# Fitting an antibody to a charged surface on a DUF4258 protein

A site that mixes charged and greasy groups poses a chemical problem: a binder must cover the nonpolar patches without stranding nearby charges away from water. Here the target was a DUF4258 domain-containing protein from unclassified Candidatus Micrarchaeota, possibly a single domain of it, and the binder was an antibody Fv. All structures and binding effects came from computer models, and none was measured.

Target sequence: MEYPFPKWLGKPVLFSRHASEEALNDNIPAAKILETLEEGVETKEKRRKGVLELVKGFKDEVLKVVVADRGDCWLVVTVIRFKR

Starting antibody: VH: EVQLVESGGGLIQPGGSLRLSCAASGLTYGLLKMHWVRQAPGKGLEWVSVLYGSGSTKYADSVKGRFTISRNNSKNTLYLQMNSLRAEDTAIYYCARNLVESGGSWGQGTLVTVSS VL: DIQMTQSPSSVSASVGDRVTITCRASQGVYGFLAWYQQKPGKAPQLLIYAADTLKSGVPPRFSGSGSGTDFTLTITSLQPEDFASYYCQQYDFGSPYTFGGGTKVEIK

In silico complex, binder last:
């Protein structure tokens, strides 16, 4: 499934097959994933090269979005939901 | 490794304008979500504005309509344009990046004094 | 906005003392809470994130605890370099950041 995202840090945002399946299976709307990319924060001191992990709280859940720099795009690798 | 250096502060009369700069070095992904935070003399920290990775912005109500956050990605520089300055805008202004990615990176601050 | 209520506003203490600072959020946060130290004339420095995780290089006499709405920073044996102001900050709901009002730790 394709999510209509604006450019982020100057590059388009694309989803891996795995991340698309995670979002669909958990009924996570693209707007929430985008909000997590925009308003989320890194919570780990060490970061793998080329990878960002962003976390944002919502009323009843916490969302983590993992993106990788592919040069010409940001690839969403994983979307994880944690219940509160 | 990430370093943030603010400049452009000074003494200005009420109603005046200043532009603050925050020069960034050591960035891997450019000016990812950047904040301005200020601190009046003897007071606590007050969030002022954020610039997101998409270019979207938000402002504290106290500065909305008077302050504009912006960036120049080719220079890795964040700006805060401050117009219609008031005495209550007197503060040290810090630029800051994401919570932990750059070791809790804050600049050293630049003092803005608004006084007749 | 989430309001952060920090107490006490100041504390007078001696070297070697145990100091406890508390912070209460107006609504539950997942544990995405940070503590900063600020020395006069300097920018704030991150001490603790995720409520209880020490930033690299922070001395082990600093500790954080708490969950939900109530959080605590503890300094177990106050050192001369610890006389400073301390701030809590929540980042559970993203931007804007919200800070506690601060606690000044002063020499007795």

Residues are numbered sequentially along each chain. At the start, the heavy chain met the target's Trp8–Leu9 loop and its acidic Glu38 and Glu39, while the light chain covered the strand around target Gly57. Each design was built on, and compared with, the best so far, called the working design.

## The heavy-chain loops and their light-chain neighbours

Changing heavy-chain glycine 53 to alanine, in CDR-H2, was predicted to weaken binding. Glycine had made a backbone hydrogen bond with target Leu9. Alanine instead rested against Trp8 and Leu9, apparently a poor exchange in this setting.

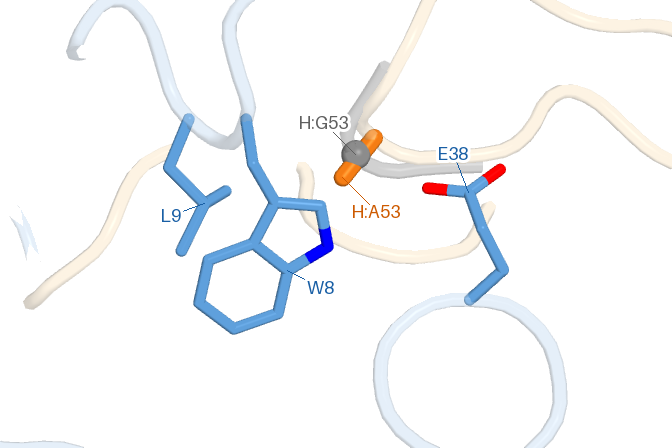
Heavy-chain glycine 53 to alanine near target Trp8, Leu9 and Glu38, with the old side chain gray, the new one orange and target residues blue. The close-ups each come from a single predicted structure, whose polar contacts are dashed; some don't hold up in repeat predictions, and the text doesn't count them.

With heavy-chain valine 100 to glutamate and light-chain tyrosine 49 to isoleucine, predicted affinity was far lower. In CDR-H3, valine had touched target Thr43, whereas glutamate lay against Val41. Framework position 49 swapped a faint contact with Glu45 for one with Val41. Putting a carboxylate beside a greasy side chain may have been costly, though neither change was tested alone.

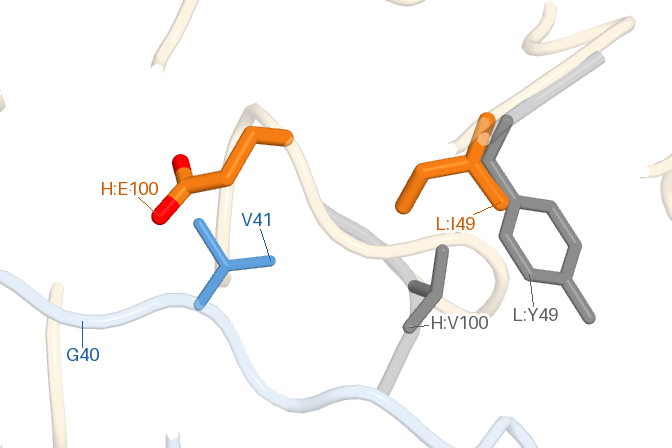
Heavy-chain valine 100 to glutamate and light-chain tyrosine 49 to isoleucine near target Gly40 and Val41, with the old binder laid onto the new pose.

## CDR-L3 and the strand around target Gly57

Light-chain phenylalanine 93 to valine gave a predicted loss. The ring had covered target Gly57 and Phe58, while valine found no lasting contact. Glycine leaves a strand's backbone exposed, and valine was probably too short to reach it.

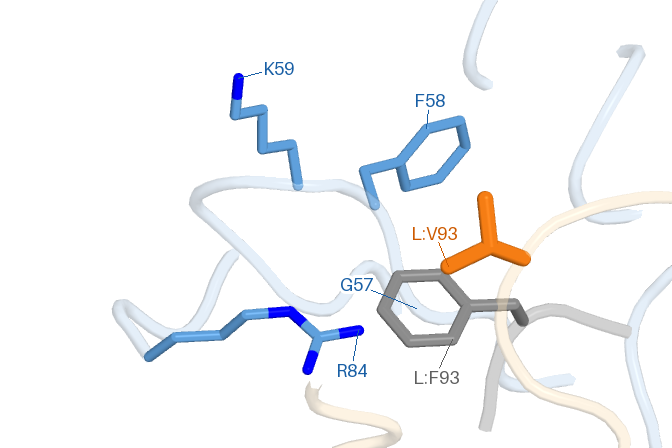
Light-chain phenylalanine 93 to valine, with target Gly57, Phe58, Lys59 and Arg84.

When light-chain aspartate 92 was changed to lysine, the modelled interface deteriorated sharply. Aspartate had formed a salt bridge with target Arg84 and a backbone hydrogen bond with Gly57. Repulsion between lysine and Arg84 is a plausible cause, but the new complex could not be placed reliably enough to tell.

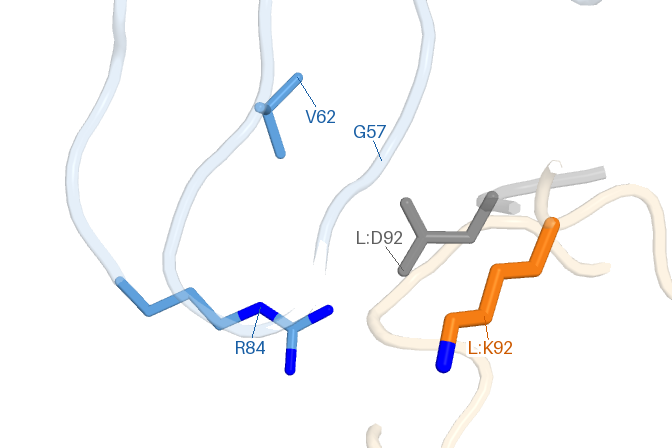
Light-chain aspartate 92 to lysine, with target Gly57, Val62 and Arg84.

Heavy-chain leucine 99 to isoleucine, together with light-chain phenylalanine 93 to tryptophan, was predicted to strengthen binding. Leucine had only grazed target Glu42, but isoleucine lay along Glu42, Lys44 and Glu45, whose side chains have nonpolar stems. Tryptophan gave up the hold on Gly57 and Phe58 for slight contacts with Glu39, Lys56 and Lys59. The contacts pointed toward isoleucine without isolating it, and both changes entered the working design.

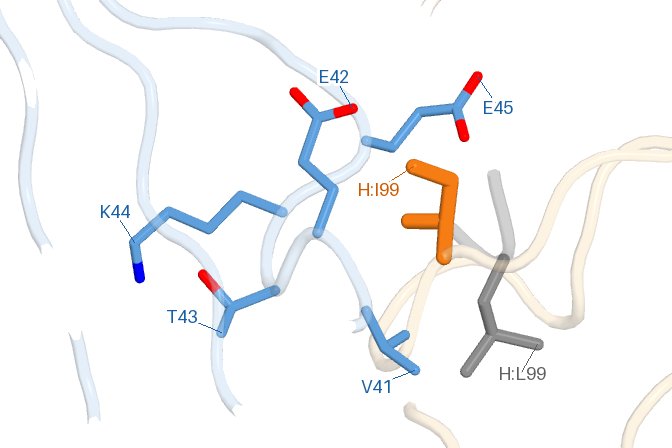
Heavy-chain leucine 99 to isoleucine beside the target stretch from Val41 to Glu45.

## CDR-H1 and the target's Trp8–Leu9 loop

A large predicted loss followed heavy-chain leucine 32 to isoleucine with heavy-chain serine 54 to valine. In the working design, leucine had reached target Trp8, Leu9, Glu42 and Leu54, while isoleucine met only Leu9 and Leu52. Valine added contacts with Phe5, Pro6 and Trp8 and kept a backbone hydrogen bond to Glu38, but lacked serine's hydroxyl for bonding to that acid. Extra nonpolar contact evidently did not cover the losses.

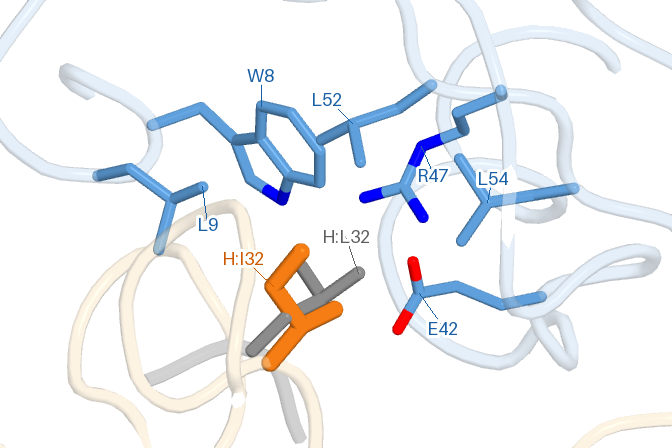
Heavy-chain leucine 32 to isoleucine, with target Trp8, Leu9, Glu42, Leu52 and Leu54.

For heavy-chain leucine 32 to arginine with heavy-chain serine 102 to proline, predicted affinity was higher. Arginine kept contact with target Trp8 and Leu9 and formed no salt bridge. Proline replaced serine's hydrogen bond to Glu45 with a fit against Thr43 and Glu45, perhaps also stiffening CDR-H3.

The pose shifted as well. Heavy-chain Lys33 moved its hydrogen bond from the backbone of target Glu39 to that of Gly40, heavy-chain Ser56 bonded to Glu38, and heavy-chain Glu101 met Val41. The gain came even though heavy-chain Arg97 lost its salt bridges to Glu42 and Glu45. Both changes were carried forward.

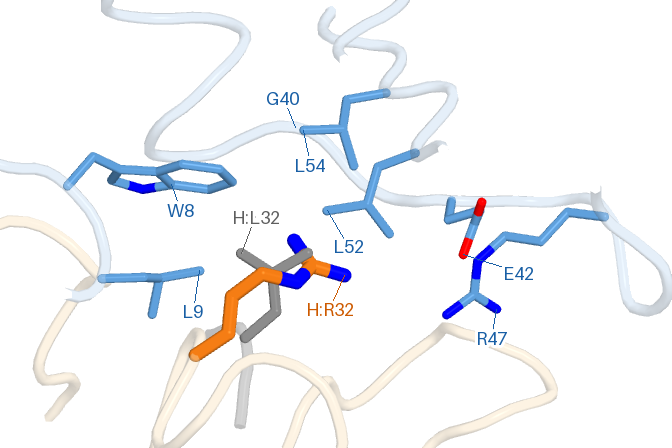
Heavy-chain leucine 32 to arginine, with target Trp8, Leu9, Gly40 and Glu42.

## The light-chain aromatics and CDR-H3

Changing light-chain tryptophan 93 to phenylalanine left predicted affinity about the same. In the shifted pose, tryptophan had covered target Gly57, Phe58 and Lys59. Phenylalanine did likewise and also reached Arg84. Either ring seemed adequate, and tryptophan stayed.

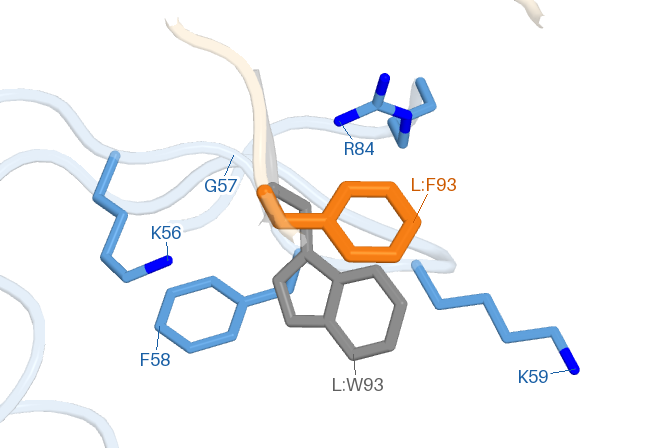
Light-chain tryptophan 93 to phenylalanine, with target Gly57, Phe58, Lys59 and Arg84.

Heavy-chain valine 100 to proline with light-chain tyrosine 91 to valine made little predicted difference. Both original residues had touched target Val41. Proline lost steady contact and the new valine only brushed it, but light-chain Phe32 moved onto Val41 and Thr43, possibly compensating. Neither change was kept.

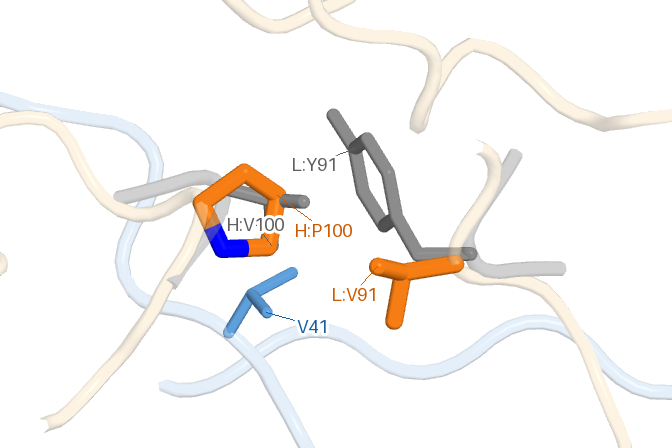
Light-chain tyrosine 91 to valine and heavy-chain valine 100 to proline around target Val41.

The modelled interface deteriorated with heavy-chain proline 102 to aspartate and light-chain phenylalanine 32 to aspartate. The new acids formed salt bridges with target Lys44 and Lys56, respectively, but the second also came close to Glu35. Proline's fit against Thr43 and Glu45 vanished, as did the ring's cover of Val55, Gly57 and Val62. The pose moved, and heavy-chain Lys58 lost its salt bridge to Glu39. New ion pairs apparently could not repay all this.

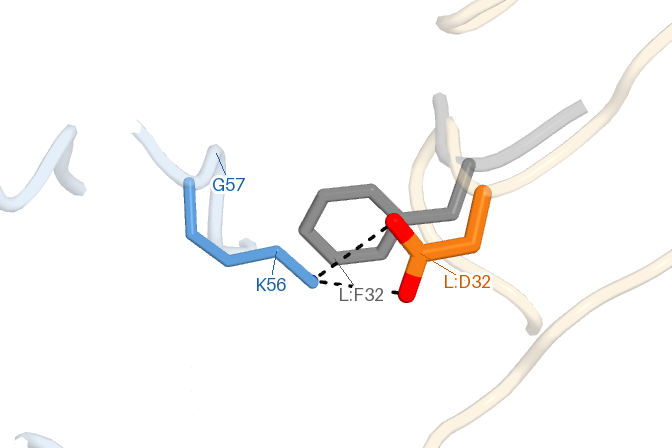
Light-chain phenylalanine 32 to aspartate near target Lys56 and Gly57, with the old binder laid onto the new pose.

## Heavy-chain position 32 and its partners

Heavy-chain arginine 32 to leucine with heavy-chain proline 102 to alanine was predicted to weaken binding greatly. Leucine kept target Trp8 and Leu9 and added Leu52, but alanine held neither Thr43 nor Glu45. Next door, heavy-chain Glu101 lost Val41 and its hydrogen bond to the Glu42 backbone. This suggested that proline helped position the loop, although arginine's share remained unknown.

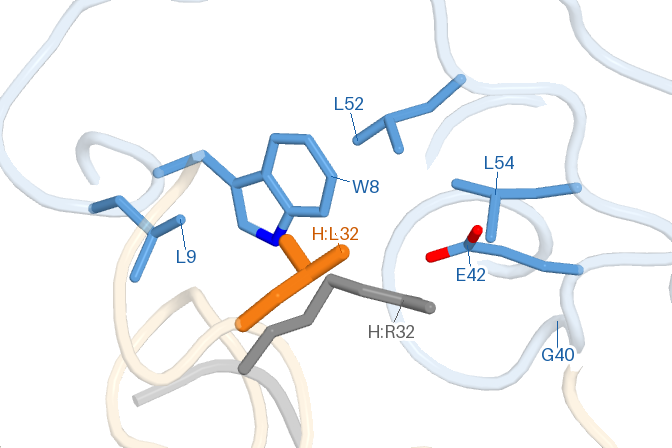
Heavy-chain arginine 32 to leucine, with target Trp8, Leu9 and Leu52.

With heavy-chain arginine 32 to phenylalanine and light-chain tyrosine 49 to glutamine, predicted affinity held roughly steady. Phenylalanine touched target Leu9 but not Trp8. Glutamine kept tyrosine's contact with Thr43, while the hydrogen bond moved from the backbone of Thr43 to that of Glu42. A positive charge at heavy-chain position 32 thus seemed dispensable in this pairing. The working design stood.

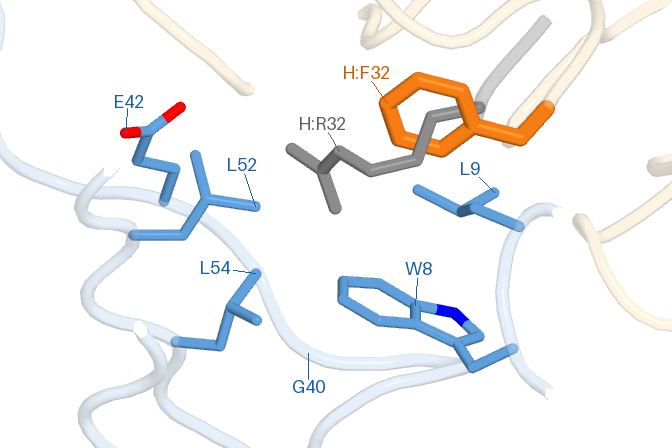
Heavy-chain arginine 32 to phenylalanine, with target Trp8, Leu9 and Glu42.

## Around the target's glutamates

Heavy-chain serine 54 to histidine with light-chain glycine 28 to tryptophan produced a predicted loss. Histidine preserved serine's hydrogen bonds to target Glu38 and also leaned against it. Tryptophan, like glycine, scarcely reached Arg84. These contacts did not explain the result, though elsewhere heavy-chain Tyr29 and Lys33 loosened against Gly50 and Glu39, respectively.

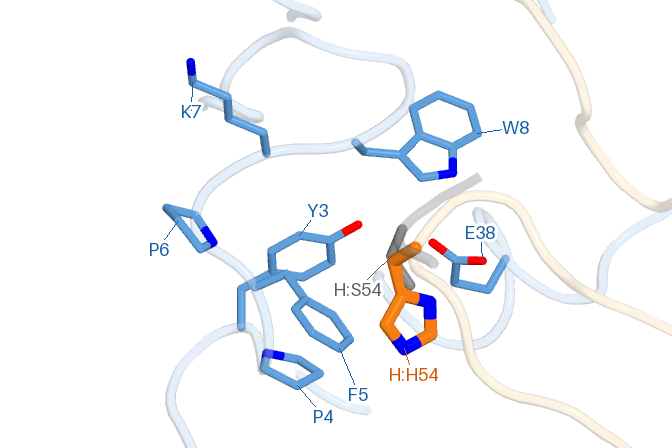
Heavy-chain serine 54 to histidine, with target Glu38 and the stretch from Tyr3 to Trp8.

Heavy-chain serine 56 to tyrosine with light-chain serine 56 to arginine was about neutral for predicted binding. Tyrosine traded a hydrogen bond to target Glu38 for contact with Met1 and Tyr3. Arginine kept the backbone hydrogen bond to Glu45 but approached the positive Lys46. Gains and costs may have cancelled, and both serines remained.

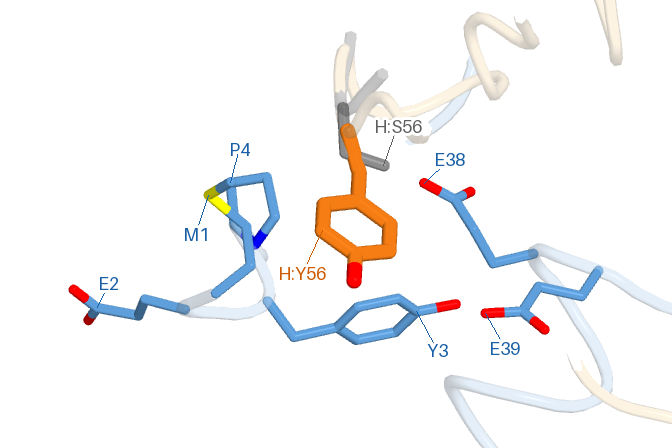
Heavy-chain serine 56 to tyrosine, with target Met1, Tyr3, Glu38 and Glu39.

Predicted affinity was lower for heavy-chain tyrosine 29 to lysine with heavy-chain tyrosine 52 to glycine. Tyr29 had nestled among target Arg47, Gly50, Leu52 and Trp74 and bonded to the Gly50 backbone, while Tyr52 had lain across Glu38 and Glu39. Their replacements merely skimmed Gly50 and Glu38. Losing these broad rings probably left too much surface uncovered.

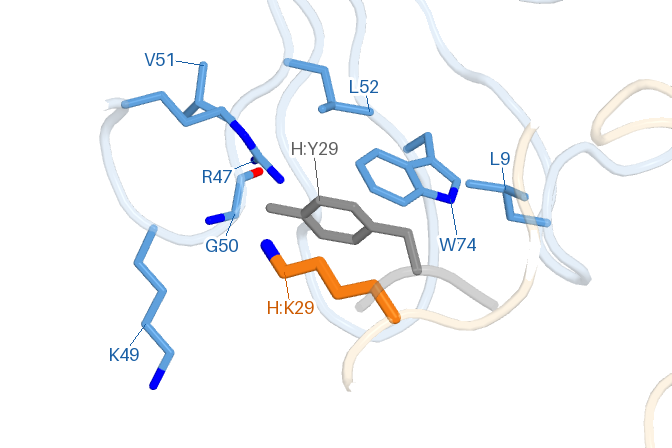
Heavy-chain tyrosine 29 to lysine, with target Arg47, Gly50, Leu52 and Trp74.

Heavy-chain serine 56 to glutamate with heavy-chain glutamate 101 to aspartate was predicted to weaken binding. Position 56 replaced a hydrogen bond to target Glu38 with a nearby like charge. The shorter Asp101 stayed next to the negative Glu42, as glutamate had, but lost the bond to its backbone and the contact with Val41. Both positions seemed to bear repulsion with less in return.

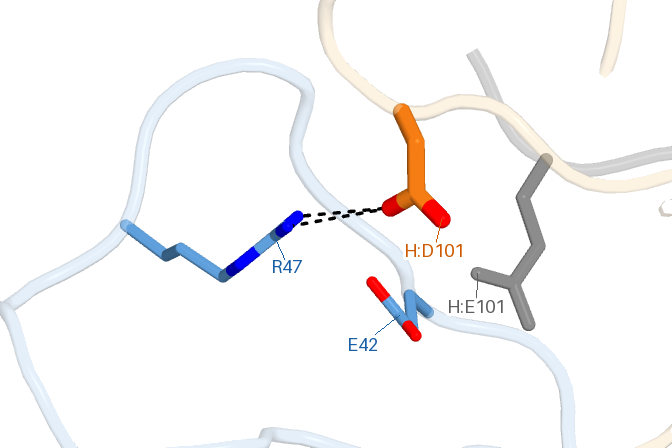
Heavy-chain glutamate 101 to aspartate near target Glu42 and Arg47, with the old binder laid onto the new pose.

The modelled interface deteriorated markedly with heavy-chain lysine 58 to arginine and heavy-chain proline 102 to lysine. Arginine, despite its matching charge, did not maintain the salt bridge to target Glu39. Lys102 paired with Glu45 but left Thr43, and heavy-chain Glu101 again lost Val41 and the Glu42 backbone. Geometry appeared to matter more than simply adding positive charge.

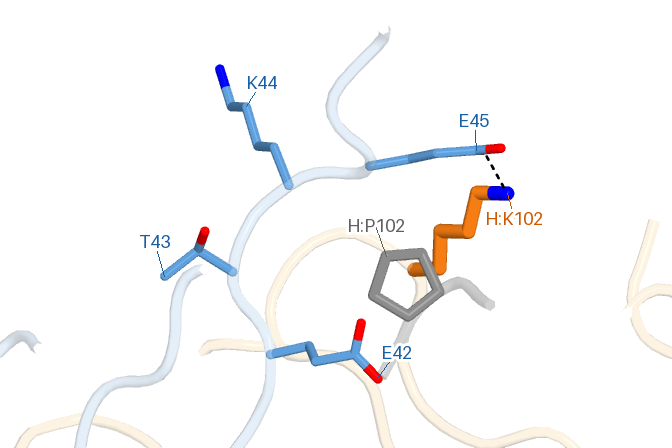
Heavy-chain proline 102 to lysine beside target Glu42, Thr43, Lys44 and Glu45.

Heavy-chain glycine 53 to alanine, now made on the current working design, was predicted to strengthen binding. The backbone hydrogen bond to target Leu9 was lost as before, but this time alanine's backbone bonded to Glu38. Heavy-chain Tyr29 also left Gly50 and Leu52 for Leu9 and a hydrogen bond with Asp69. The intervening changes had probably made this arrangement accessible, showing how one substitution can fare differently on two backgrounds. Alanine was kept.

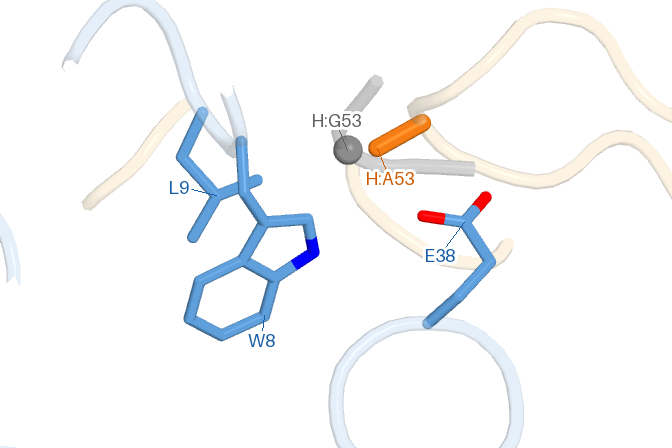
Heavy-chain glycine 53 to alanine, with target Trp8, Leu9 and Glu38.

## What this target wants from a binder

That last design was the best overall, with a confidently modelled interface and far higher predicted affinity than the start. It carried heavy-chain Arg32, Ala53, Ile99 and Pro102, and light-chain Trp93.

Final antibody: VH: EVQLVESGGGLIQPGGSLRLSCAASGLTYGLRKMHWVRQAPGKGLEWVSVLYASGSTKYADSVKGRFTISRNNSKNTLYLQMNSLRAEDTAIYYCARNIVEPGGSWGQGTLVTVSS VL: DIQMTQSPSSVSASVGDRVTITCRASQGVYGFLAWYQQKPGKAPQLLIYAADTLKSGVPPRFSGSGSGTDFTLTITSLQPEDFASYYCQQYDWGSPYTFGGGTKVEIK

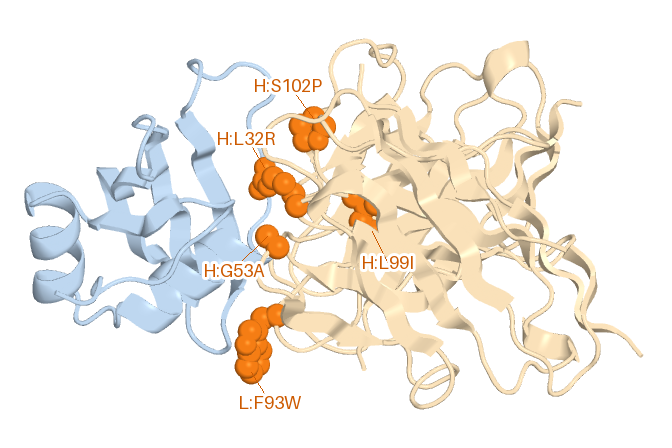
The final complex, with the target pale blue, the binder pale orange and the side chains that differ from the start as orange spheres.

On the light chain, the predictions favored an acid at position 92 facing target Arg84, and a large aromatic at 93 over Gly57, Phe58 and Lys59. They also supported keeping the ring at 32 against Val55 and Val62.

On the heavy chain, they favored Ser54 and Lys58 as partners for target Glu38 and Glu39, tyrosines at 29 and 52, and Glu101 and Pro102 along the stretch from Val41 to Glu45. Every design that replaced this proline lost predicted affinity, though each carried a second change. Position 32 accepted arginine or phenylalanine against Leu9, Ile99 made no steady contact in the final model, and Ala53 helped only on the later background.

The predictions argued against reversing the charge opposite Arg84, placing an acid beside Glu38, and giving up close-fitting rings for new salt bridges. Much of this evidence came from paired changes, so it speaks more firmly for these combinations than for any one residue.